Client: The target is a SpoVG family protein from Bacillus: MEIKVNEQAQKFHLATNQGNWQPMIGHAIQIDEFTLCACPMFDTVFGTVLNISEVTTGHRVLLPIPVVGDAYEKTSTAAGTVAFLRTEVAEEIKRVINKVGKQKIIEQIEKSKKYNAEHLPEMPPIEDVDRDWMSDETADATH

The starting nanobody, numbered sequentially, is: DVQLVESGGGLVQPGGSLRLSCAASESIYSIFDMAWYRQGPGEQRELVAVISFTGSALYADSVKGRFTISRDNAKNMVYLLMSNLRPEDTAVYYCNRLDSGPWGQGTQVTVSS

Predicted structure:
């Protein structure tokens, strides 16, 4: 199973339970035929986590991955985040896909598309993010 | 529109066990990560356990090794097996999608000697 992490940050759209899309900044992770996105978030119980969602549906395909201990400091930079995605996150994604099987993930994605068609508007386009431009906007969200 | 109903709470002595159940009214809930939350007296609601659609689980540190979350998507059920219960586990327990409201009535768990 081959995994490739896009170093270019992008704005993705996560499905909400409120009938809308939540824009989140993260990195695409290509794994065979799947495109996932890893978006840092703050959780009041687990602290900083990575949300791992499928890009076309905005639905999670893994539980959020806690960023704990020295990983928190390592992911305070873009380069550190990409390195973390290539190592620990990539191994967790492989583990989940091997356990579940690709066919179940494909079926989940198809069910999620049907759900979205009934509950969400059309997803906005995914756009590249200029990191220098975005530093002020992201200062309040995570770090 | 979709209803979640929690059950299985009750009064139990310290060290005891309970199994909570969460019934979803529709099979669509099989696509979501599902979670148990709890709210003790005078406390904020806190996440207890999460289970993904794939069956992977994550637990709050306070319950690791004592609680087990599971699901049966064919029956539209989510479960929380609580073992070695302590007085601090006393709370109303709620089932829901991860990071979601609205909340149902919950099920009361009381751990007292």
């Amino acid at each position: 199973m081959e995994i490739k992490v896009n170093e270019q940050a992008q704005k993705f759209h996560l499905a909400t339970n409120q009938g809308n899309w939540q824009p989140m900044i993260g990195h695409a992770i290509q794994i065979d035929e799947f495109t996932l996105c890893a978006c840092p978030m703050f959780d009041t119980v687990f602290g900083t986590v990575l949300n791992i969602s499928e890009v076309t549906t905005g639905h999670r395909v893994l539980l959020p991955i806690p960023v704990v201990g020295d990983a928190y400091e390592k992911t305070s930079t873009a380069a550190g985040t990409v390195a973390f995605l290539r190592t620990e996150v990539a191994e967790e994604i492989k583990r989940v896909i091997n356990k579940v099987g690709k066919q179940k993930i494909i079926e989940q994605i198809e069910k999620s598309k049907k759900y979205n068609a009934e509950h969400l508007p059309e997803m906005p386009p995914i756009e590249d993010v200029d990191r220098d431009w975005m530093s002020d906007e992201t200062a309040d969200a995570t770090h | 529109d979709v209803q979640l109903v929690e059950s299985g709470g009750g009064l139990v002595q310290p060290g005891g066990s309970l199994r909570l159940s969460c019934a979803a009214s529709e099979s669509i809930y099989s696509i979501f990560d599902m979670a148990w939350y709890r709210q003790g007296p005078g406390e904020q609601r806190e996440l207890v356990a999460v289970i993904s659609f794939t069956g992977s689980a994550l637990y709050a540190d306070s319950v690791k090794g004592r609680f087990t979350i599971s699901r049966d998507n064919a029956k539209n059920m989510v479960y929380l097996l609580m073992s070695n219960l302590r007085p601090e586990d006393t709370a109303v327990y709620y089932c829901n999608r991860l990071d979601s409201g609205p909340w149902g009535q919950g099920t009361q768990v009381t751990v007292s000697s």

Consultant: All the structures and binding effects here are computed predictions, not measurements.

Client: The first mutant combines D33F in CDR1 with F53I in CDR2. Binder D33 forms a salt bridge with target R60 and touches L63, while F53 meets target V61 and Q108. How does affinity compare?

Consultant: Predicted affinity is far lower, with no reliable binding mode. Either mutation could be responsible. The starting design remains the template, the best so far.

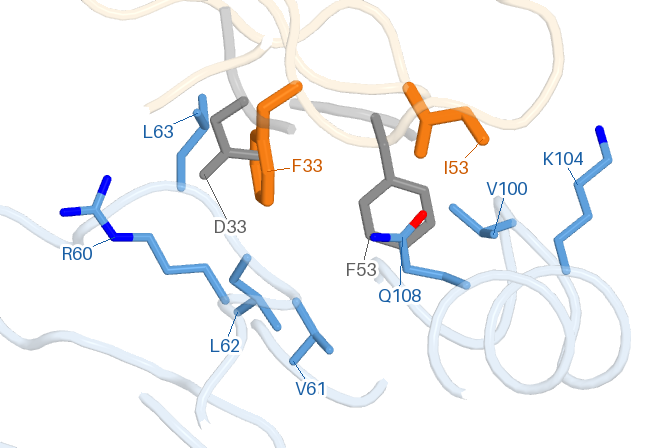
D33F and F53I near target R60, L63 and Q108, with old side chains gray, new ones orange and target residues blue. Dashes in these pictures mark polar contacts in a single prediction; the text goes by what most predictions agree on, which may be fewer bonds.

Client: F32, in CDR1, rests against target Y115. Does F32Y outperform the template?

Consultant: No, it is predicted to underperform, and its placement is uncertain. The added hydroxyl may be hard to accommodate in this arrangement.

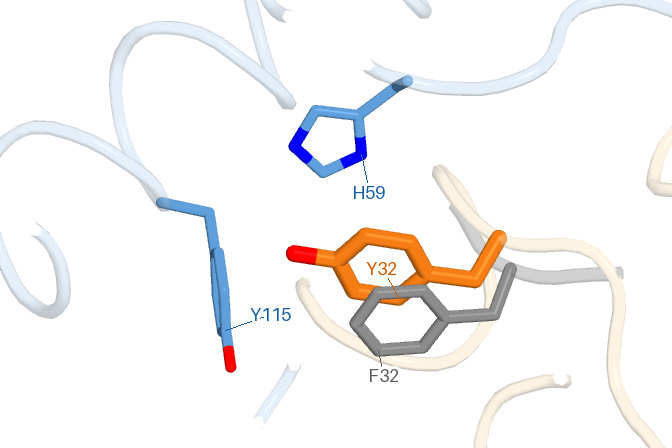
F32Y beside target H59 and Y115.

Client: Take V50Y, F53S and S56F in CDR2. V50 contacts target L63, F53 meets V61 and Q108, and S56 grazes L63 and K99, among others. Stronger or weaker?

Consultant: Much weaker in the prediction, with no dependable pose. Two added rings could crowd L63 while serine gives up packing, but these effects cannot be separated.

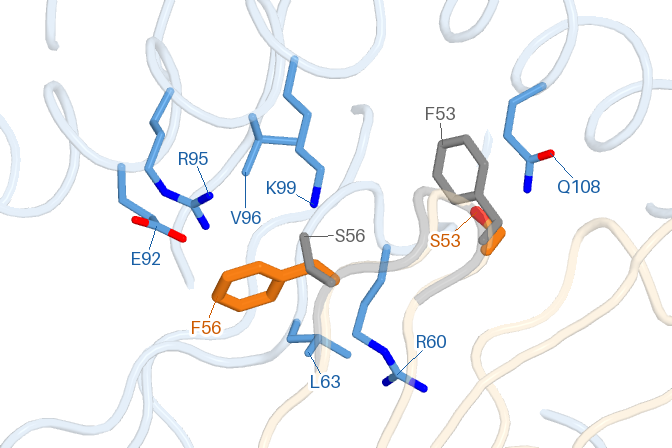
S56F and F53S overlaid on the template's pose near target L63, K99 and Q108.

Client: L58 in CDR2 touches target F46 and L63, and L98 in CDR3 touches target R60 and P64. Do L58K and L98F help or hurt?

Consultant: They help, computationally, and this becomes the template. K58 keeps the L63 contact and hydrogen-bonds to the target's P64 backbone. F98 lies against P64 and makes a backbone hydrogen bond to R60, while binder V50 gains target F46. Lysine plausibly offers both a greasy stem and a polar tip, though neither mutation is isolated.

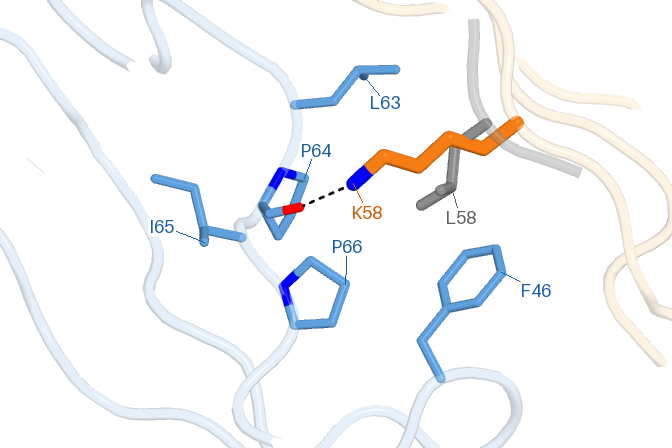
L58K among target F46, L63 and P64.

Client: Imagine F32Y on this template, where F32 touches target H59 and Y115. What happens to affinity?

Consultant: It is predicted to fall sharply, and no convincing pose emerges. This arrangement also seems intolerant of the hydroxyl.

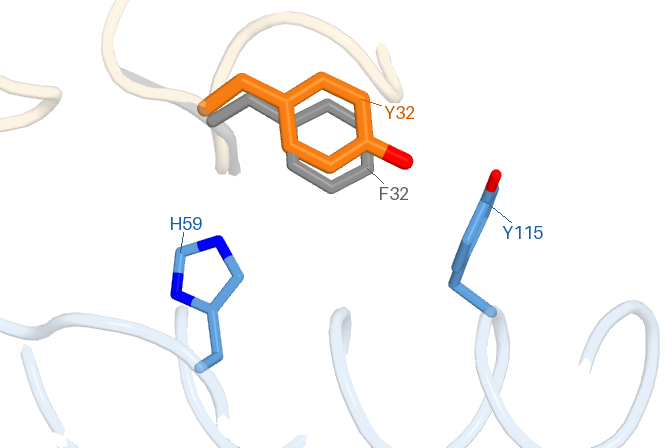
F32Y near target H59 and Y115.

Client: Does F32Y with F98L beat the template? F32 has those same partners, and F98 engages target R60 and P64.

Consultant: No, the model puts it far behind, without a reliable placement. Restoring leucine does not rescue tyrosine here.

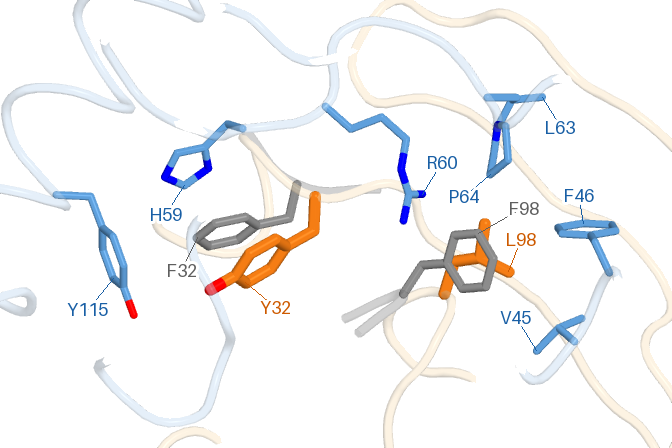
F98L and F32Y with target H59, R60, P64 and Y115.

Client: D33L alone replaces the aspartate that pairs with target R60 and touches L63. Is that a stronger binder or a weaker one?

Consultant: A much stronger one, as predicted, and the new template. L33 lies along target R60, V61, L62 and L63, and the pose shifts. Binder E26 and Y29 gain backbone hydrogen bonds to target K111, while I31 trades target K111, S112 and Y115 for V100. Covering this largely nonpolar stretch is probably worth more than the salt bridge. The earlier D33F came with another mutation, so its ring cannot be judged separately.

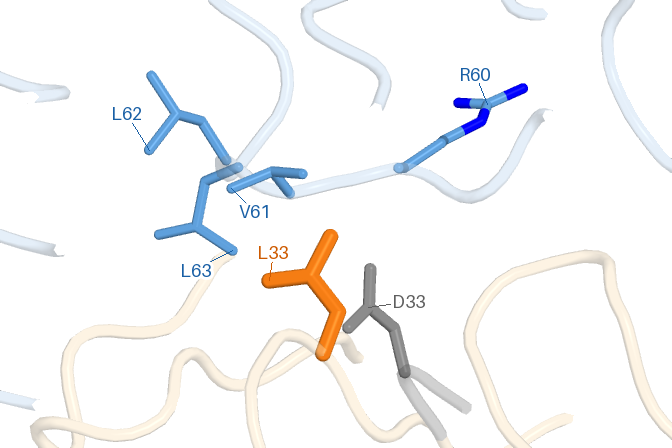
D33L beside target R60, V61, L62 and L63.

Client: In CDR1, S27 brushes target K111, and F32 now sits among target V61, V96, I105 and Q108. Do S27D and F32I help or hurt?

Consultant: They hurt predicted binding badly, leaving the pose unresolved. Isoleucine may fill the ring's space poorly, but S27D could contribute.

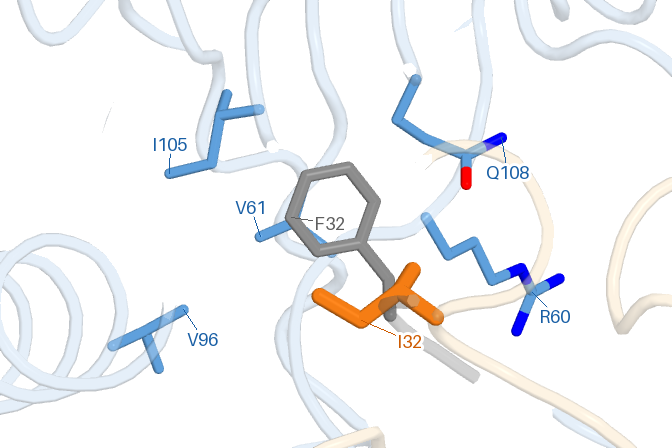
F32I overlaid on the template's pose among target V61, V96, I105 and Q108.

Client: Suppose we make F53P and G101N. F53 leans on target V100, and G101 in CDR3 skims target N17 and Y115. How does affinity compare?

Consultant: It is expected to be far lower, with no trustworthy pose. Introducing proline and removing glycine both restrict the backbone, so either might distort its loop.

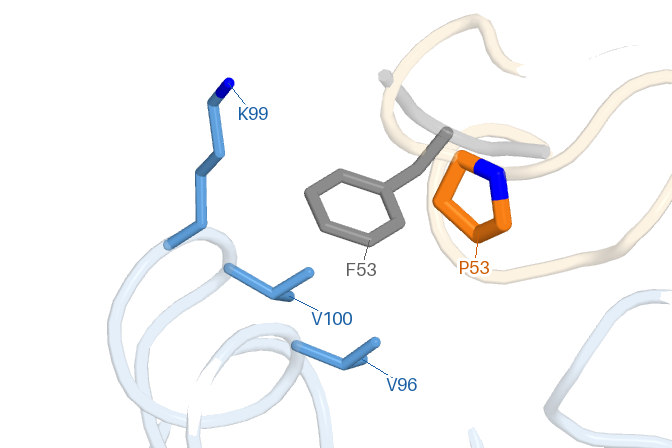
F53P overlaid on the template's pose near target V96, K99 and V100.

Client: Y29 in CDR1 makes a backbone hydrogen bond to target K111, and N96 in CDR3 only brushes target N17. Is Y29H with N96F an improvement?

Consultant: No, it is predicted to do far worse and has no settled placement. The old contacts don't explain why.

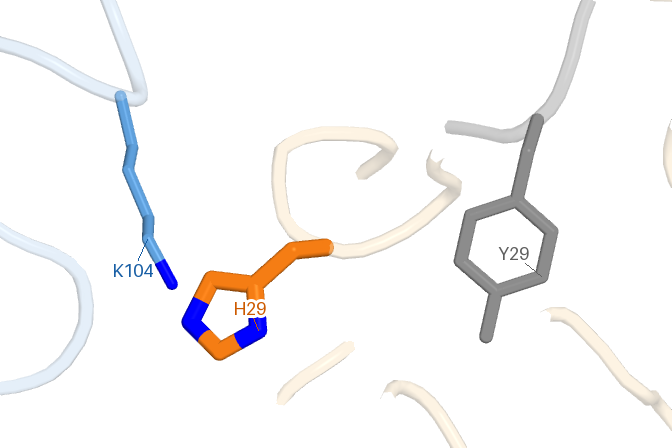
Y29H overlaid on the template's pose near target K104.

Client: F32Q puts an amide in place of the ring among target V61, V96, I105 and Q108. Stronger or weaker?

Consultant: Far weaker, by prediction, with an uncertain binding mode. Glutamine probably cannot replace the ring's broad packing against these mostly hydrophobic neighbors.

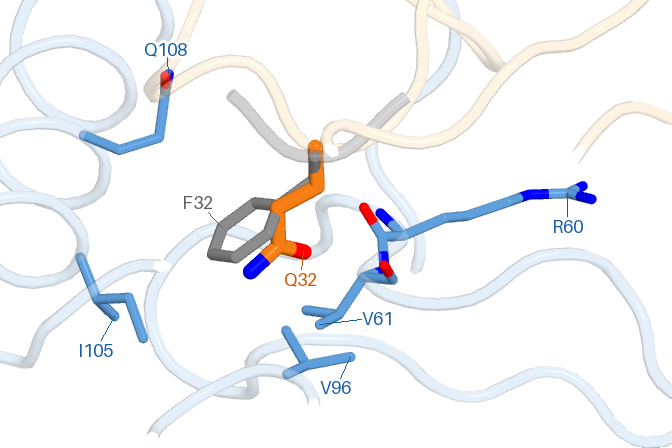
F32Q overlaid on the template's pose among target V61, V96, I105 and Q108.

Client: I31 in CDR1 nestles against target V100, K104, I105 and Q108, with a backbone hydrogen bond to Q108. Does I31Y help or hurt?

Consultant: It hurts greatly in the model, and no clear pose survives. Tyrosine is likely too bulky against this helical surface.

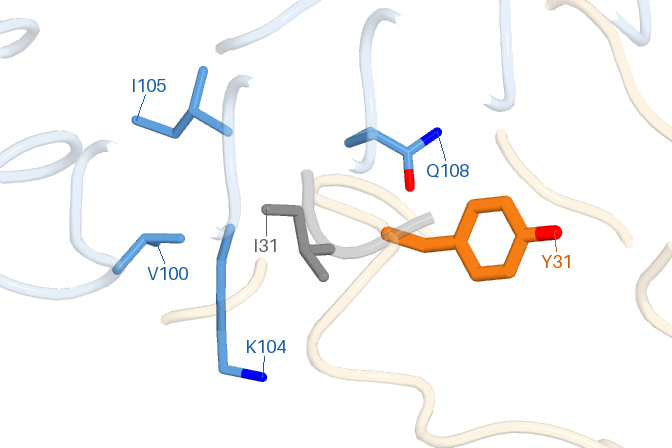
I31Y against target V100, K104, I105 and Q108.

Client: Picture F32D with T54D. F32 occupies its mostly hydrophobic site, and T54 in CDR2 touches target K99. Where does affinity go?

Consultant: Far down, in the prediction. The pose shifts, with D32 forming a salt bridge to target R60 and D54 another to target R95. Binder E26 and Y29 lose their backbone bonds to K111, and I31 leaves V100. The new charge pairs apparently cannot repay the lost packing and hydrogen bonds.

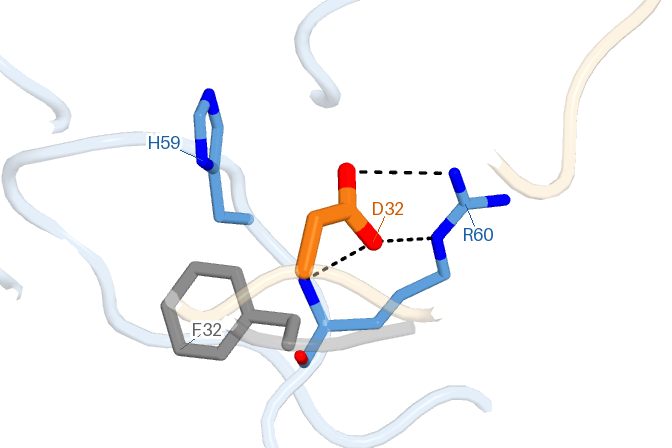
F32D near target H59 and R60, with the template overlaid on the mutant's pose.

Client: S30 in CDR1 makes only glancing contact with target Q108. Does S30G outperform the template?

Consultant: No, it is predicted to trail far behind, with no firm pose. So slight a contact doesn't explain that, though glycine might loosen the loop.

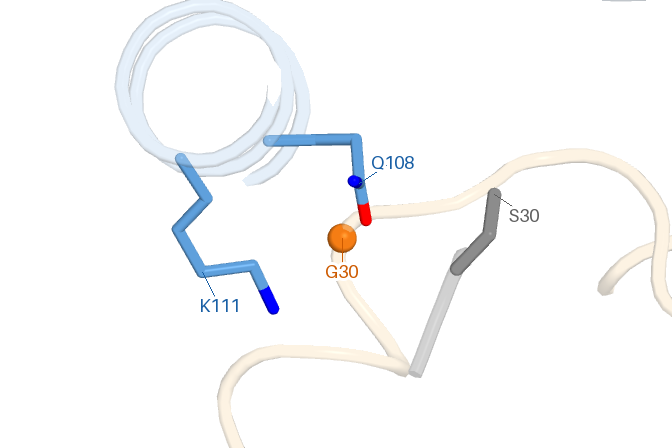
S30G overlaid on the template's pose near target Q108 and K111.

Client: F53 touches target V100, and P102 in CDR3 rests on target Y115. Is F53H with P102I stronger or weaker?

Consultant: Much weaker, computationally. The binder moves, neither new residue holds a consistent contact, and I31 loses target V100, K104 and I105. Either original ring may help seat the binder.

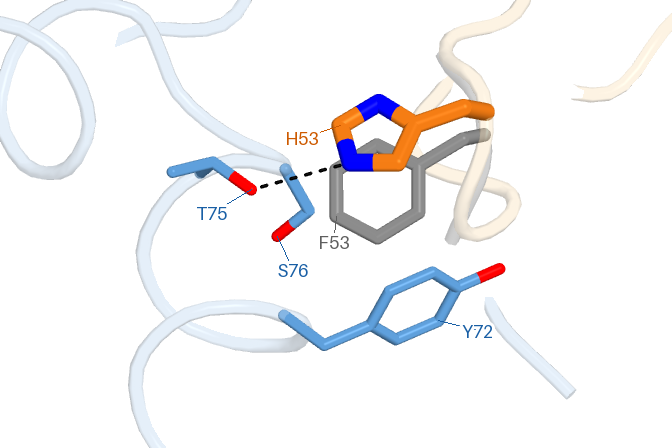
F53H near target Y72, T75 and S76, with the template overlaid on the mutant's pose.

Client: D99 in CDR3 lightly touches target A15, T16, N17 and R60. Does D99F help or hurt?

Consultant: It hurts predicted binding severely, even though F99 contacts target L14, T16, Q22 and R60 and bonds backbone to backbone with N17. Those gains don't explain the result. Perhaps the negative charge near R60 matters more.

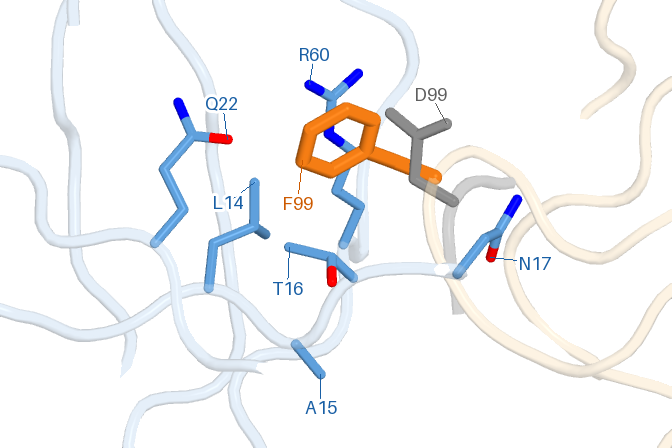
D99F among target L14, T16, N17, Q22 and R60.

Client: Imagine F32Y, S56D and F98L together. F32 sits among target V61, V96, I105 and Q108, S56 grazes L63, and F98 touches R60 and P64. How does affinity compare?

Consultant: Predicted affinity is higher, making this the template. Y32 lies against target H59, R60, V61 and Q108, while D56 still only grazes L63. L98 makes backbone hydrogen bonds to target N17 and R60, and binder R97 and D99 add others to N17 and H59, though L33 loses V61. F32Y with F98L fared badly before, so the pose that came with L33 may be what accommodates them, or S56D may contribute.

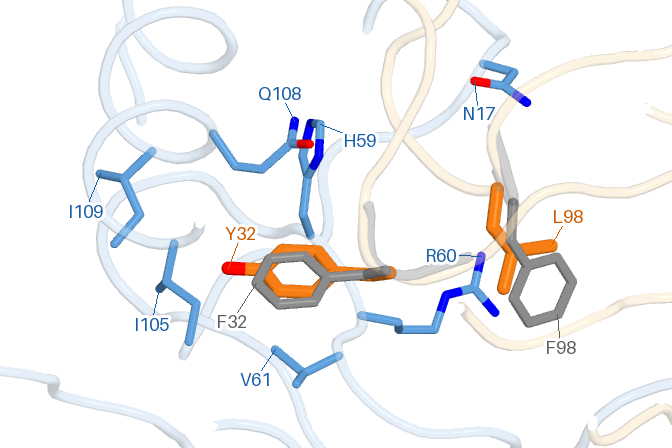
F32Y and F98L with target N17, H59, R60, V61 and Q108.

Client: Which design is best overall?

Consultant: That last mutant, carrying F32Y, D33L, S56D and L58K. It has a confidently modelled interface and is predicted to bind far better than the start: DVQLVESGGGLVQPGGSLRLSCAASESIYSIYLMAWYRQGPGEQRELVAVISFTGDAKYADSVKGRFTISRDNAKNMVYLLMSNLRPEDTAVYYCNRLDSGPWGQGTQVTVSS

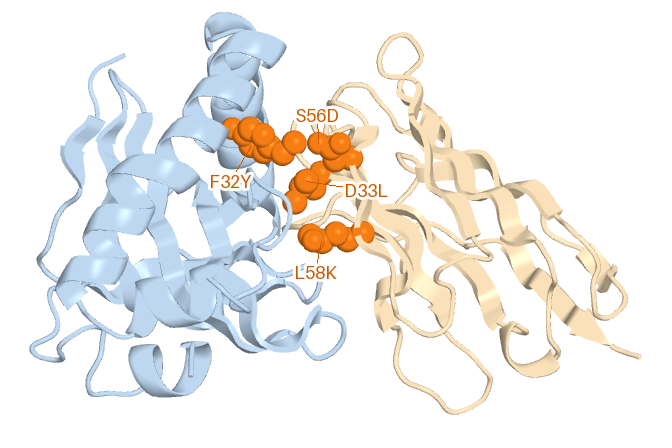
The final complex, with the target pale blue, the binder pale orange and side chains differing from the start as orange spheres.

Client: What does this target want from a binder?

Consultant: The predictions favor hydrophobic cover for target R60 through L63, above all leucine at binder position 33. They favor a compact isoleucine at 31 against target K104, I105 and Q108, and an aromatic ring at 32, with tyrosine succeeding only alongside L33 and other changes. In CDR2, they support V50 and K58 against target F46 and L63, and keeping F53 against V100. CDR3 supplies backbone hydrogen bonds around target N17, H59 and R60, with D99 pairing with R60.

They disfavor bulky rings at binder positions 31 and 99, glycine at 30, and trading the ring at 32 for a smaller polar or charged side chain. Extra salt bridges or contacts alone do not ensure better predicted binding.